Q: The target is the toxin MazF from Hyphomicrobiales: MKRGDIVIVALPGDLGKPRPALILQSDLFSETGSVVLVPITSTVVESMIRLTVQPKPGNGLRELSQIMTDRITTTGRVKVGQVIGRLDQETMQEVSKRLTLFLGLV

The starting binder is a nanobody: QVQLQESGGGLVQPGGSLRLSCAASGSLSRFALTGWYRQAPGKQRELVAAITIDGALYYADSVKGRFTISRDNAKNTVYLQMNSLKPEDTAVYYCTAQDRRTGELYWGQGTQVTVSS

How does it sit on the target?

A: All structures and outcomes here are computed rather than measured, with each effect reflecting how a structure predictor rates the interface. Numbering is sequential along each chain, not by an antibody scheme.

The binder covers two patches. Its Leu33, Tyr37, Gln98, Leu105 and Trp107 meet a target loop running from Glu46 to Ile49. Its Thr52, Tyr58, Tyr59 and Asp61 meet a helical surface bearing target Glu94, Lys97 and Leu101. This design is the initial baseline.

Q: What does Thr34→Glu + Tyr58→Phe do to the binder?

A: Thr34 in CDR1 grazes target Met48. Tyr58 in CDR2 lies against target Glu94, Lys97 and Leu101 and hydrogen-bonds to Glu94. The mutant is a poorer predicted binder. Phe58 keeps the packing and adds target Arg98, but lacks the hydrogen bond. Elsewhere, binder Arg45 gains a salt bridge to target Glu46, while binder Leu33 loses target Ile49. The missing hydroxyl or the new charge near Met48 could be responsible.

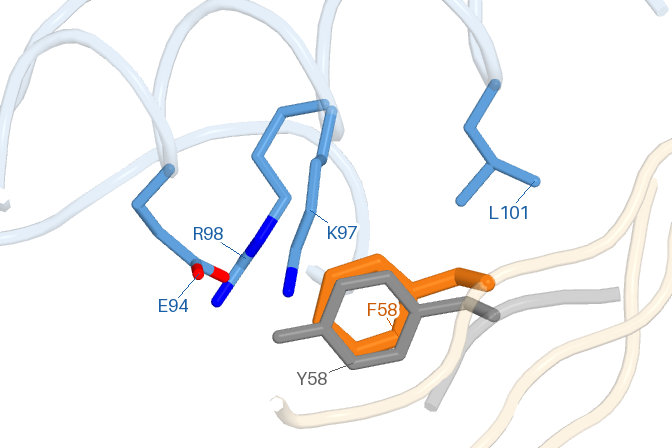
Tyr58→Phe beside target Glu94, Lys97, Arg98 and Leu101, with the old side chain gray, the new one orange and target residues blue. Dashes in these pictures mark polar contacts in a single prediction; the description keeps to bonds found in a majority of the models.

Q: What about Leu33→Ala?

A: Leu33 in CDR1 rests against target Met48 and Ile49. Predicted binding is essentially unchanged, and the baseline stays. Ala33 only brushes Met48, suggesting that leucine's packing brings little net benefit.

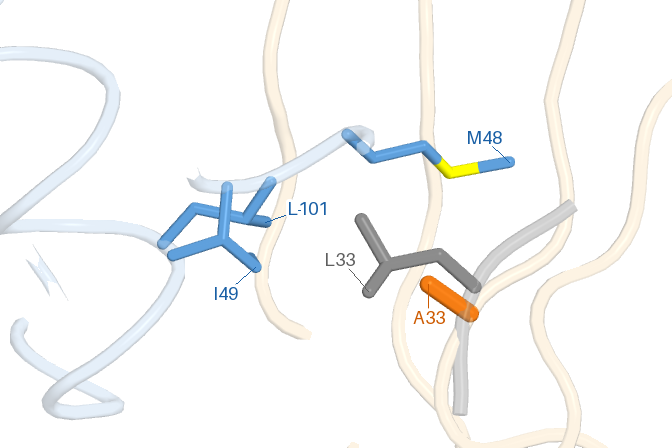
Leu33→Ala with target Met48, Ile49 and Leu101.

Q: And Ile53→Ser?

A: Ile53 in CDR2 has no consistent target contact. The mutant is expected to bind about as well and is not kept. Serine also lacks a partner, which probably explains the indifference.

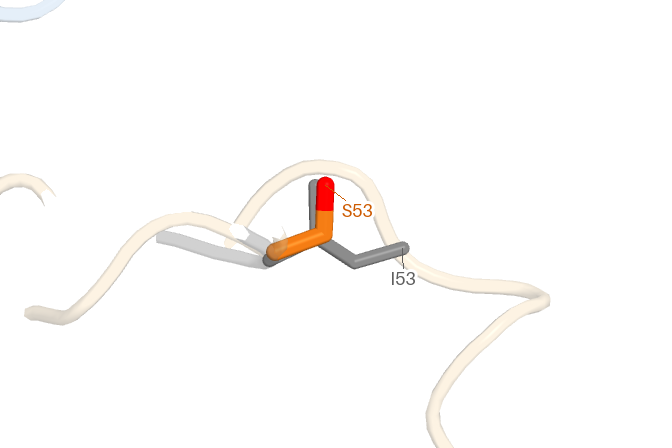
Ile53→Ser, with no target residue close enough to draw.

Q: How does Thr34→Val + Gly103→Ala fare?

A: Thr34 lightly touches target Met48, as Gly103 in CDR3 does target Glu46. This is a better predicted binder and becomes the baseline. Val34 still just grazes Met48 and Ala103 has no stable contact, but binder Thr96 and Gln98 now pack against Met48. Either replacement may help settle the surface around that methionine.

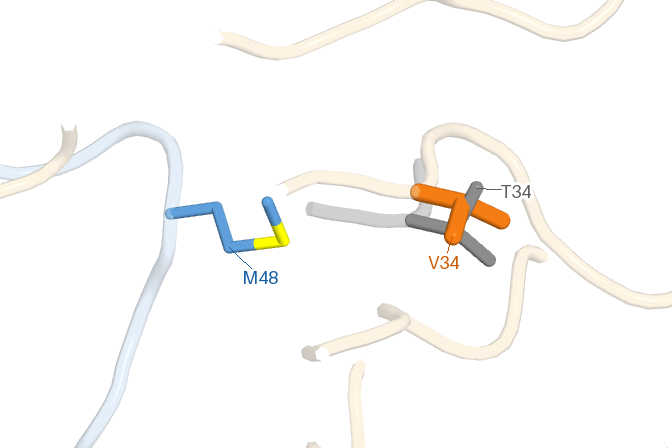
Thr34→Val near target Met48.

Q: What happens with Leu33→Tyr + Tyr58→Ala?

A: In this baseline, Leu33 contacts target Met48, and Tyr58 spans target Glu94, Lys97 and Leu101. The mutant is expected to be a far weaker binder and is dropped. It cannot be placed reliably, so its contacts are unknown. Removing the ring from the helix or crowding the loop could each hurt.

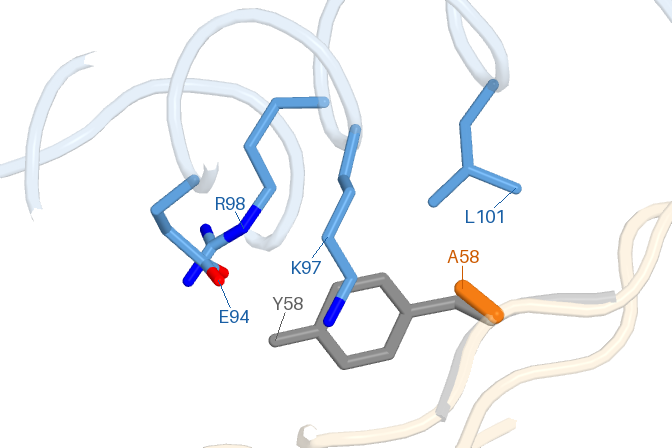
Tyr58→Ala, overlaid on the baseline pose, with target Glu94, Lys97, Arg98 and Leu101.

Q: And Leu105→Arg?

A: Binder Leu105 in CDR3 lies along target Glu46, Ser47 and Met48. Arginine makes a much poorer predicted binder, with no dependable binding geometry. Although Glu46 offers an opposite charge, this spot seems to prefer compact, nonpolar packing.

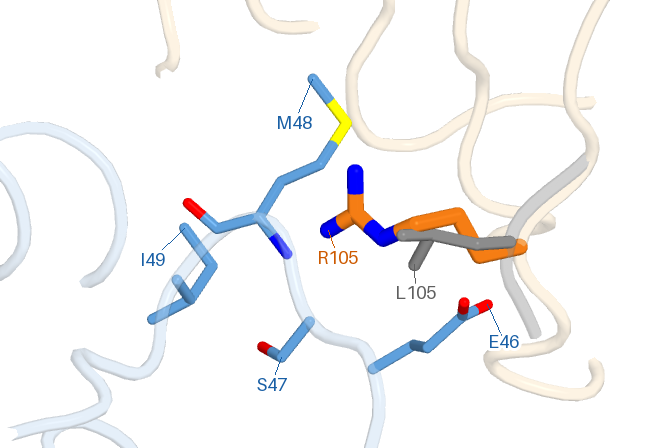
Leu105→Arg, overlaid on the baseline pose, with target Glu46, Ser47, Met48 and Ile49.

Q: What does Gly35→Asp do?

A: Gly35 in CDR1 makes only glancing contact with target Met48. The mutant is expected to be a much weaker binder, and its placement is uncertain. Having no side chain, glycine may leave room for the methionine that aspartate fills with a charged group.

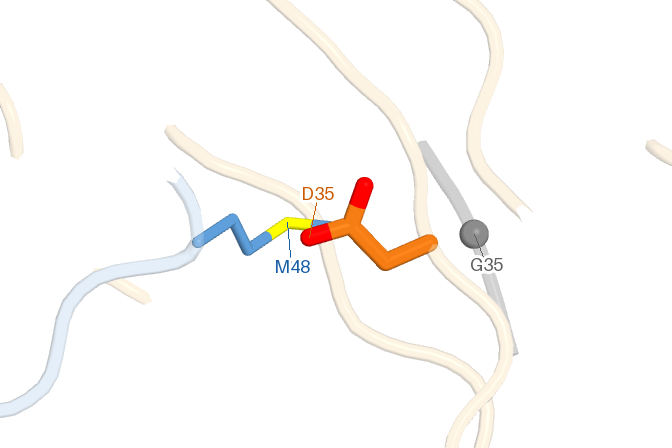
Gly35→Asp, overlaid on the baseline pose, near target Met48.

Q: How about Tyr58→Ile + Thr96→Tyr?

A: Tyr58 sits on the target helix, bonded to Glu94, and Thr96 in CDR3 touches target Met48. The result is a far poorer predicted binder with no trustworthy pose. Isoleucine lacks the flat ring and hydroxyl, and Tyr96 may crowd Met48, but their effects cannot be separated.

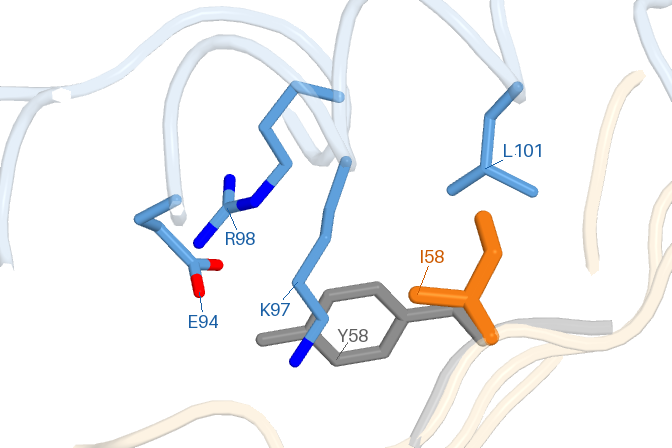
Tyr58→Ile, overlaid on the baseline pose, with target Glu94, Lys97, Arg98 and Leu101.

Q: And Leu57→Arg + Tyr58→Leu?

A: Leu57 in CDR2 skims target Leu101, beside Tyr58's helix contacts. This mutant is expected to be a far weaker binder, with its contacts unresolved. Losing tyrosine is a plausible cause, though arginine may contribute.

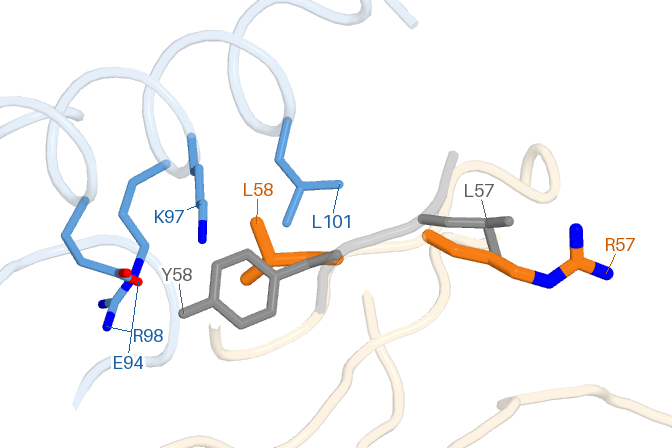
Leu57→Arg + Tyr58→Leu with target Glu94, Lys97, Arg98 and Leu101.

Q: What comes of Ile53→Ser + Gly55→Asp + Ala56→Val?

A: Of these CDR2 residues, only Ala56 reaches the target, brushing Leu101. The mutant is expected to be a stronger binder, and all three replacements enter the baseline. Val56 nestles against target Thr100, Leu101 and Gly104, although binder Gln98 loses its packing with target Met48. Valine's extra nonpolar bulk at the helix end is a likely explanation, but no mutant isolates it.

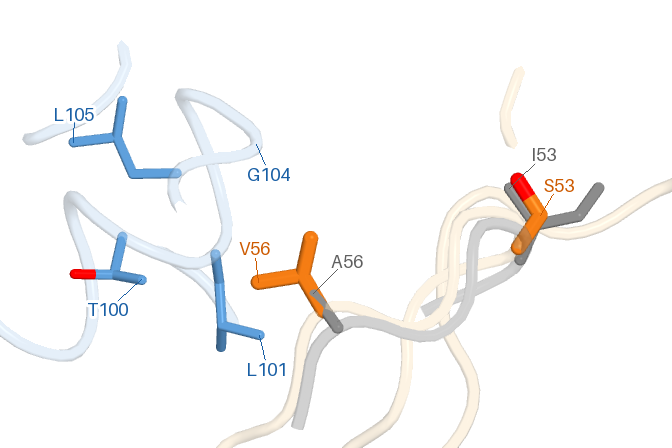
Ala56→Val + Ile53→Ser with target Thr100, Leu101, Gly104 and Leu105.

Q: What about Leu57→Met + Gln98→Phe + Leu105→Asn?

A: Leu57 grazes target Leu101, Gln98 in CDR3 hydrogen-bonds to the backbone of target Met48, and Leu105 covers target Glu46 through Met48. The combination is a poorer predicted binder and is set aside. Met57 loses contact, Phe98 scarcely reaches Met48, and Asn105 trades packing for a hydrogen bond to Glu46's backbone. Binder Arg45 gains a salt bridge to Glu46, while binder Val56 loses target Thr100. The new polar contacts apparently do not repay the losses.

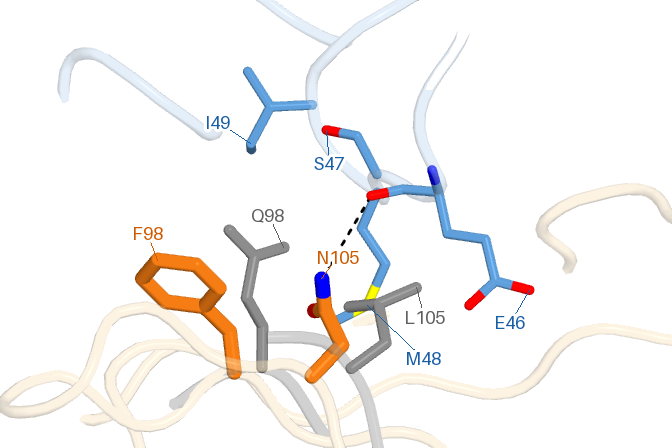
Leu105→Asn + Gln98→Phe with target Glu46, Ser47, Met48 and Ile49.

Q: And Gly35→Leu?

A: Gly35 lies just within reach of target Met48. Leucine gives a much poorer predicted binder that cannot be positioned reliably. Since both nonpolar and charged side chains fare badly, space is probably the constraint.

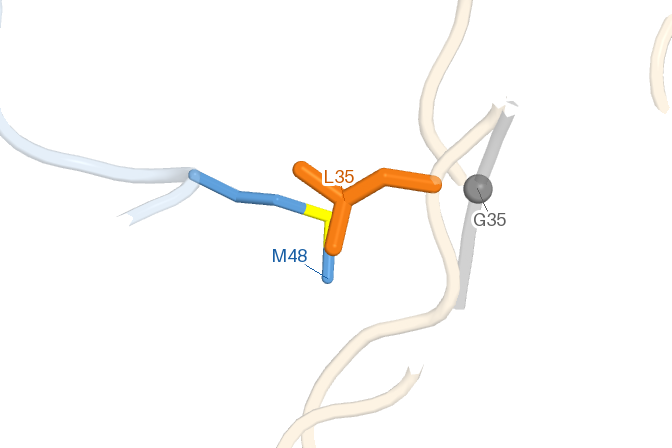
Gly35→Leu, overlaid on the baseline pose, near target Met48.

Q: How does Leu28→Ile + Glu104→Arg turn out?

A: Neither Leu28 in CDR1 nor Glu104 in CDR3 consistently touches the target. The mutant is a better predicted binder and becomes the baseline. The new residues make no lasting contact either, so contacts do not explain the gain.

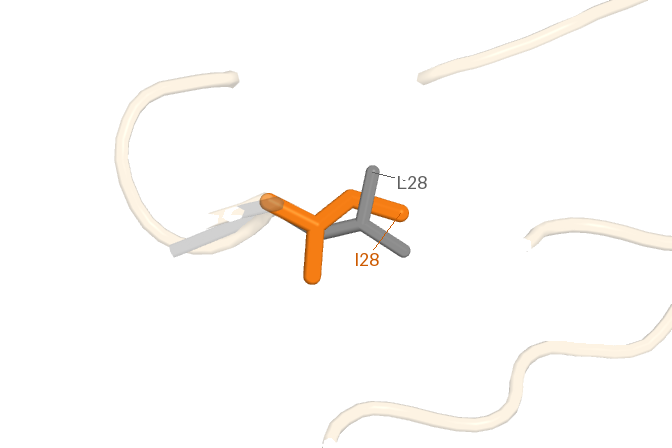
Leu28→Ile, with no target residue near enough to show.

Q: What does Tyr58→Leu do alone?

A: Tyr58 still bonds to target Glu94 and packs against it, Lys97 and Leu101. The mutant is expected to be a far weaker binder, without a reliable pose. This isolates position 58 and suggests that hydrophobicity alone cannot replace tyrosine's ring and hydroxyl.

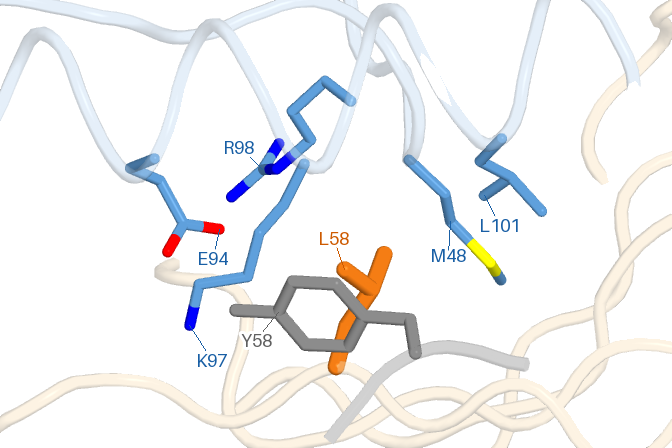
Tyr58→Leu with target Met48, Glu94, Lys97, Arg98 and Leu101.

Q: And Gly35→Glu + Leu105→Arg?

A: Gly35 brushes target Met48, and Leu105 lines the same loop. The pair makes a far poorer predicted binder of uncertain placement. That fits the earlier single replacements at both positions, probably combining crowding with lost packing.

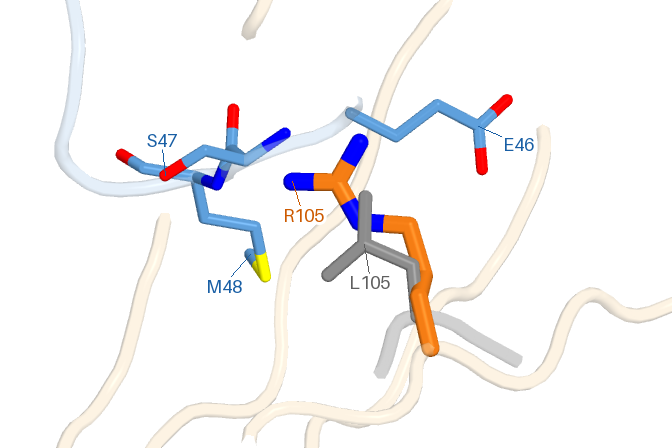
Leu105→Arg, overlaid on the baseline pose, with target Glu46, Ser47 and Met48.

Q: What happens with Gln98→Ile?

A: Gln98 hydrogen-bonds to target Met48's backbone. The mutant is expected to be a much weaker binder, and no convincing arrangement emerges. Isoleucine's branched, nonpolar side chain cannot make that bond, which likely matters.

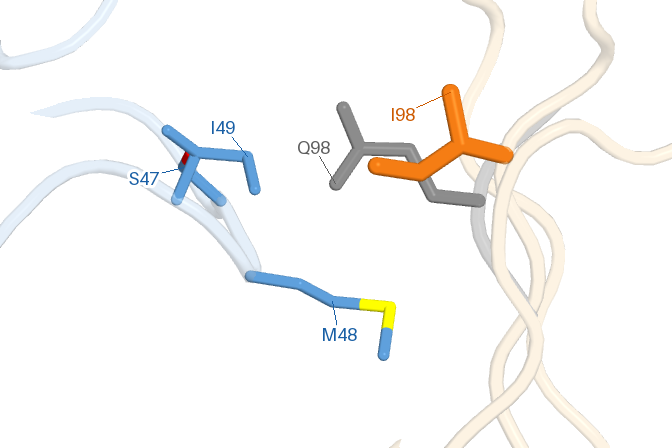
Gln98→Ile with target Ser47, Met48 and Ile49.

Q: What does Leu33→Ala do on the present baseline?

A: Leu33 rests on target Met48 and Ile49. This time the mutant is a better predicted binder and is kept. Ala33 hardly touches Met48, but binder Leu47 and Gln98 gain packing against it, and binder Thr102 gains a backbone hydrogen bond to target Ser47. The smaller residue may let the loop settle against its neighbours. The same replacement is neutral in the starting design, so the benefit appears to depend on the intervening changes.

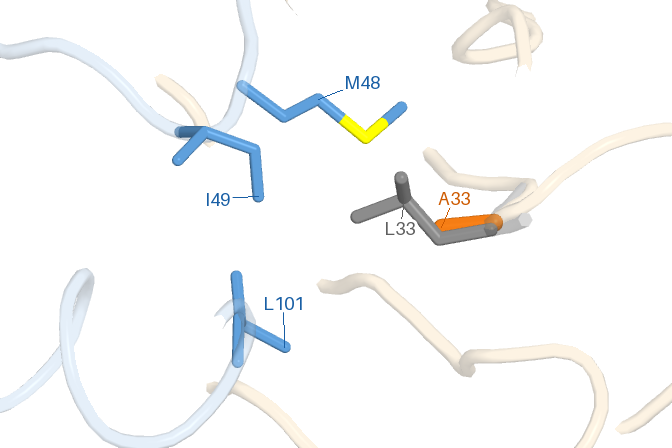
Leu33→Ala with target Met48, Ile49 and Leu101.

Q: Which design is best overall?

A: That last mutant, a far better predicted binder than the start: QVQLQESGGGLVQPGGSLRLSCAASGSISRFAAVGWYRQAPGKQRELVAAITSDDVLYYADSVKGRFTISRDNAKNTVYLQMNSLKPEDTAVYYCTAQDRRTARLYWGQGTQVTVSS

It carries Leu28→Ile + Leu33→Ala + Thr34→Val + Ile53→Ser + Gly55→Asp + Ala56→Val + Gly103→Ala + Glu104→Arg. In its confidently modelled interface, binder Thr102 also hydrogen-bonds to target Asp70 and packs against target Ile49 and Phe102, while binder Ala103 meets target Val45.

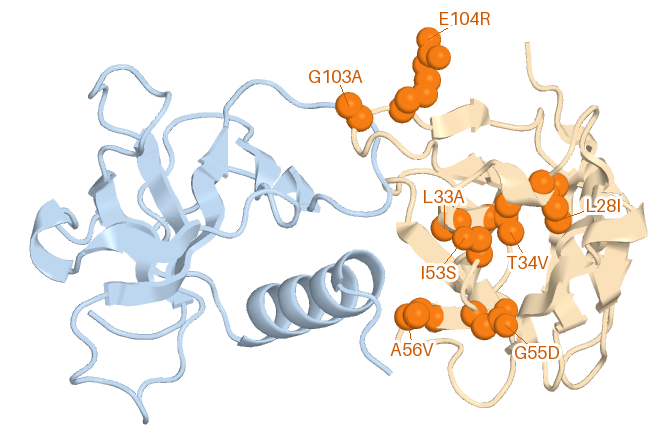
The final complex, with the target pale blue, the binder pale orange and side chains that differ from the start as orange spheres.

Q: What does this target want from a binder?

A: At the target helix, the predictions favor binder Tyr58 for aromatic packing and its bond to Glu94, with Asp61 and the Tyr59 backbone holding target Lys97. A modest nonpolar residue such as valine probably suits binder position 56.

Around target Met48, they favor nonpolar packing from binder Leu47 and Leu105, plus hydrogen bonds to the loop from binder Tyr37, Gln98, Thr102 and Trp107. They also favor leaving room, with glycine at binder position 35 and, in the final context, alanine at 33. They disfavor added bulk at 35, aliphatic residues at 58, nonpolar replacements at 98 and arginine at 105.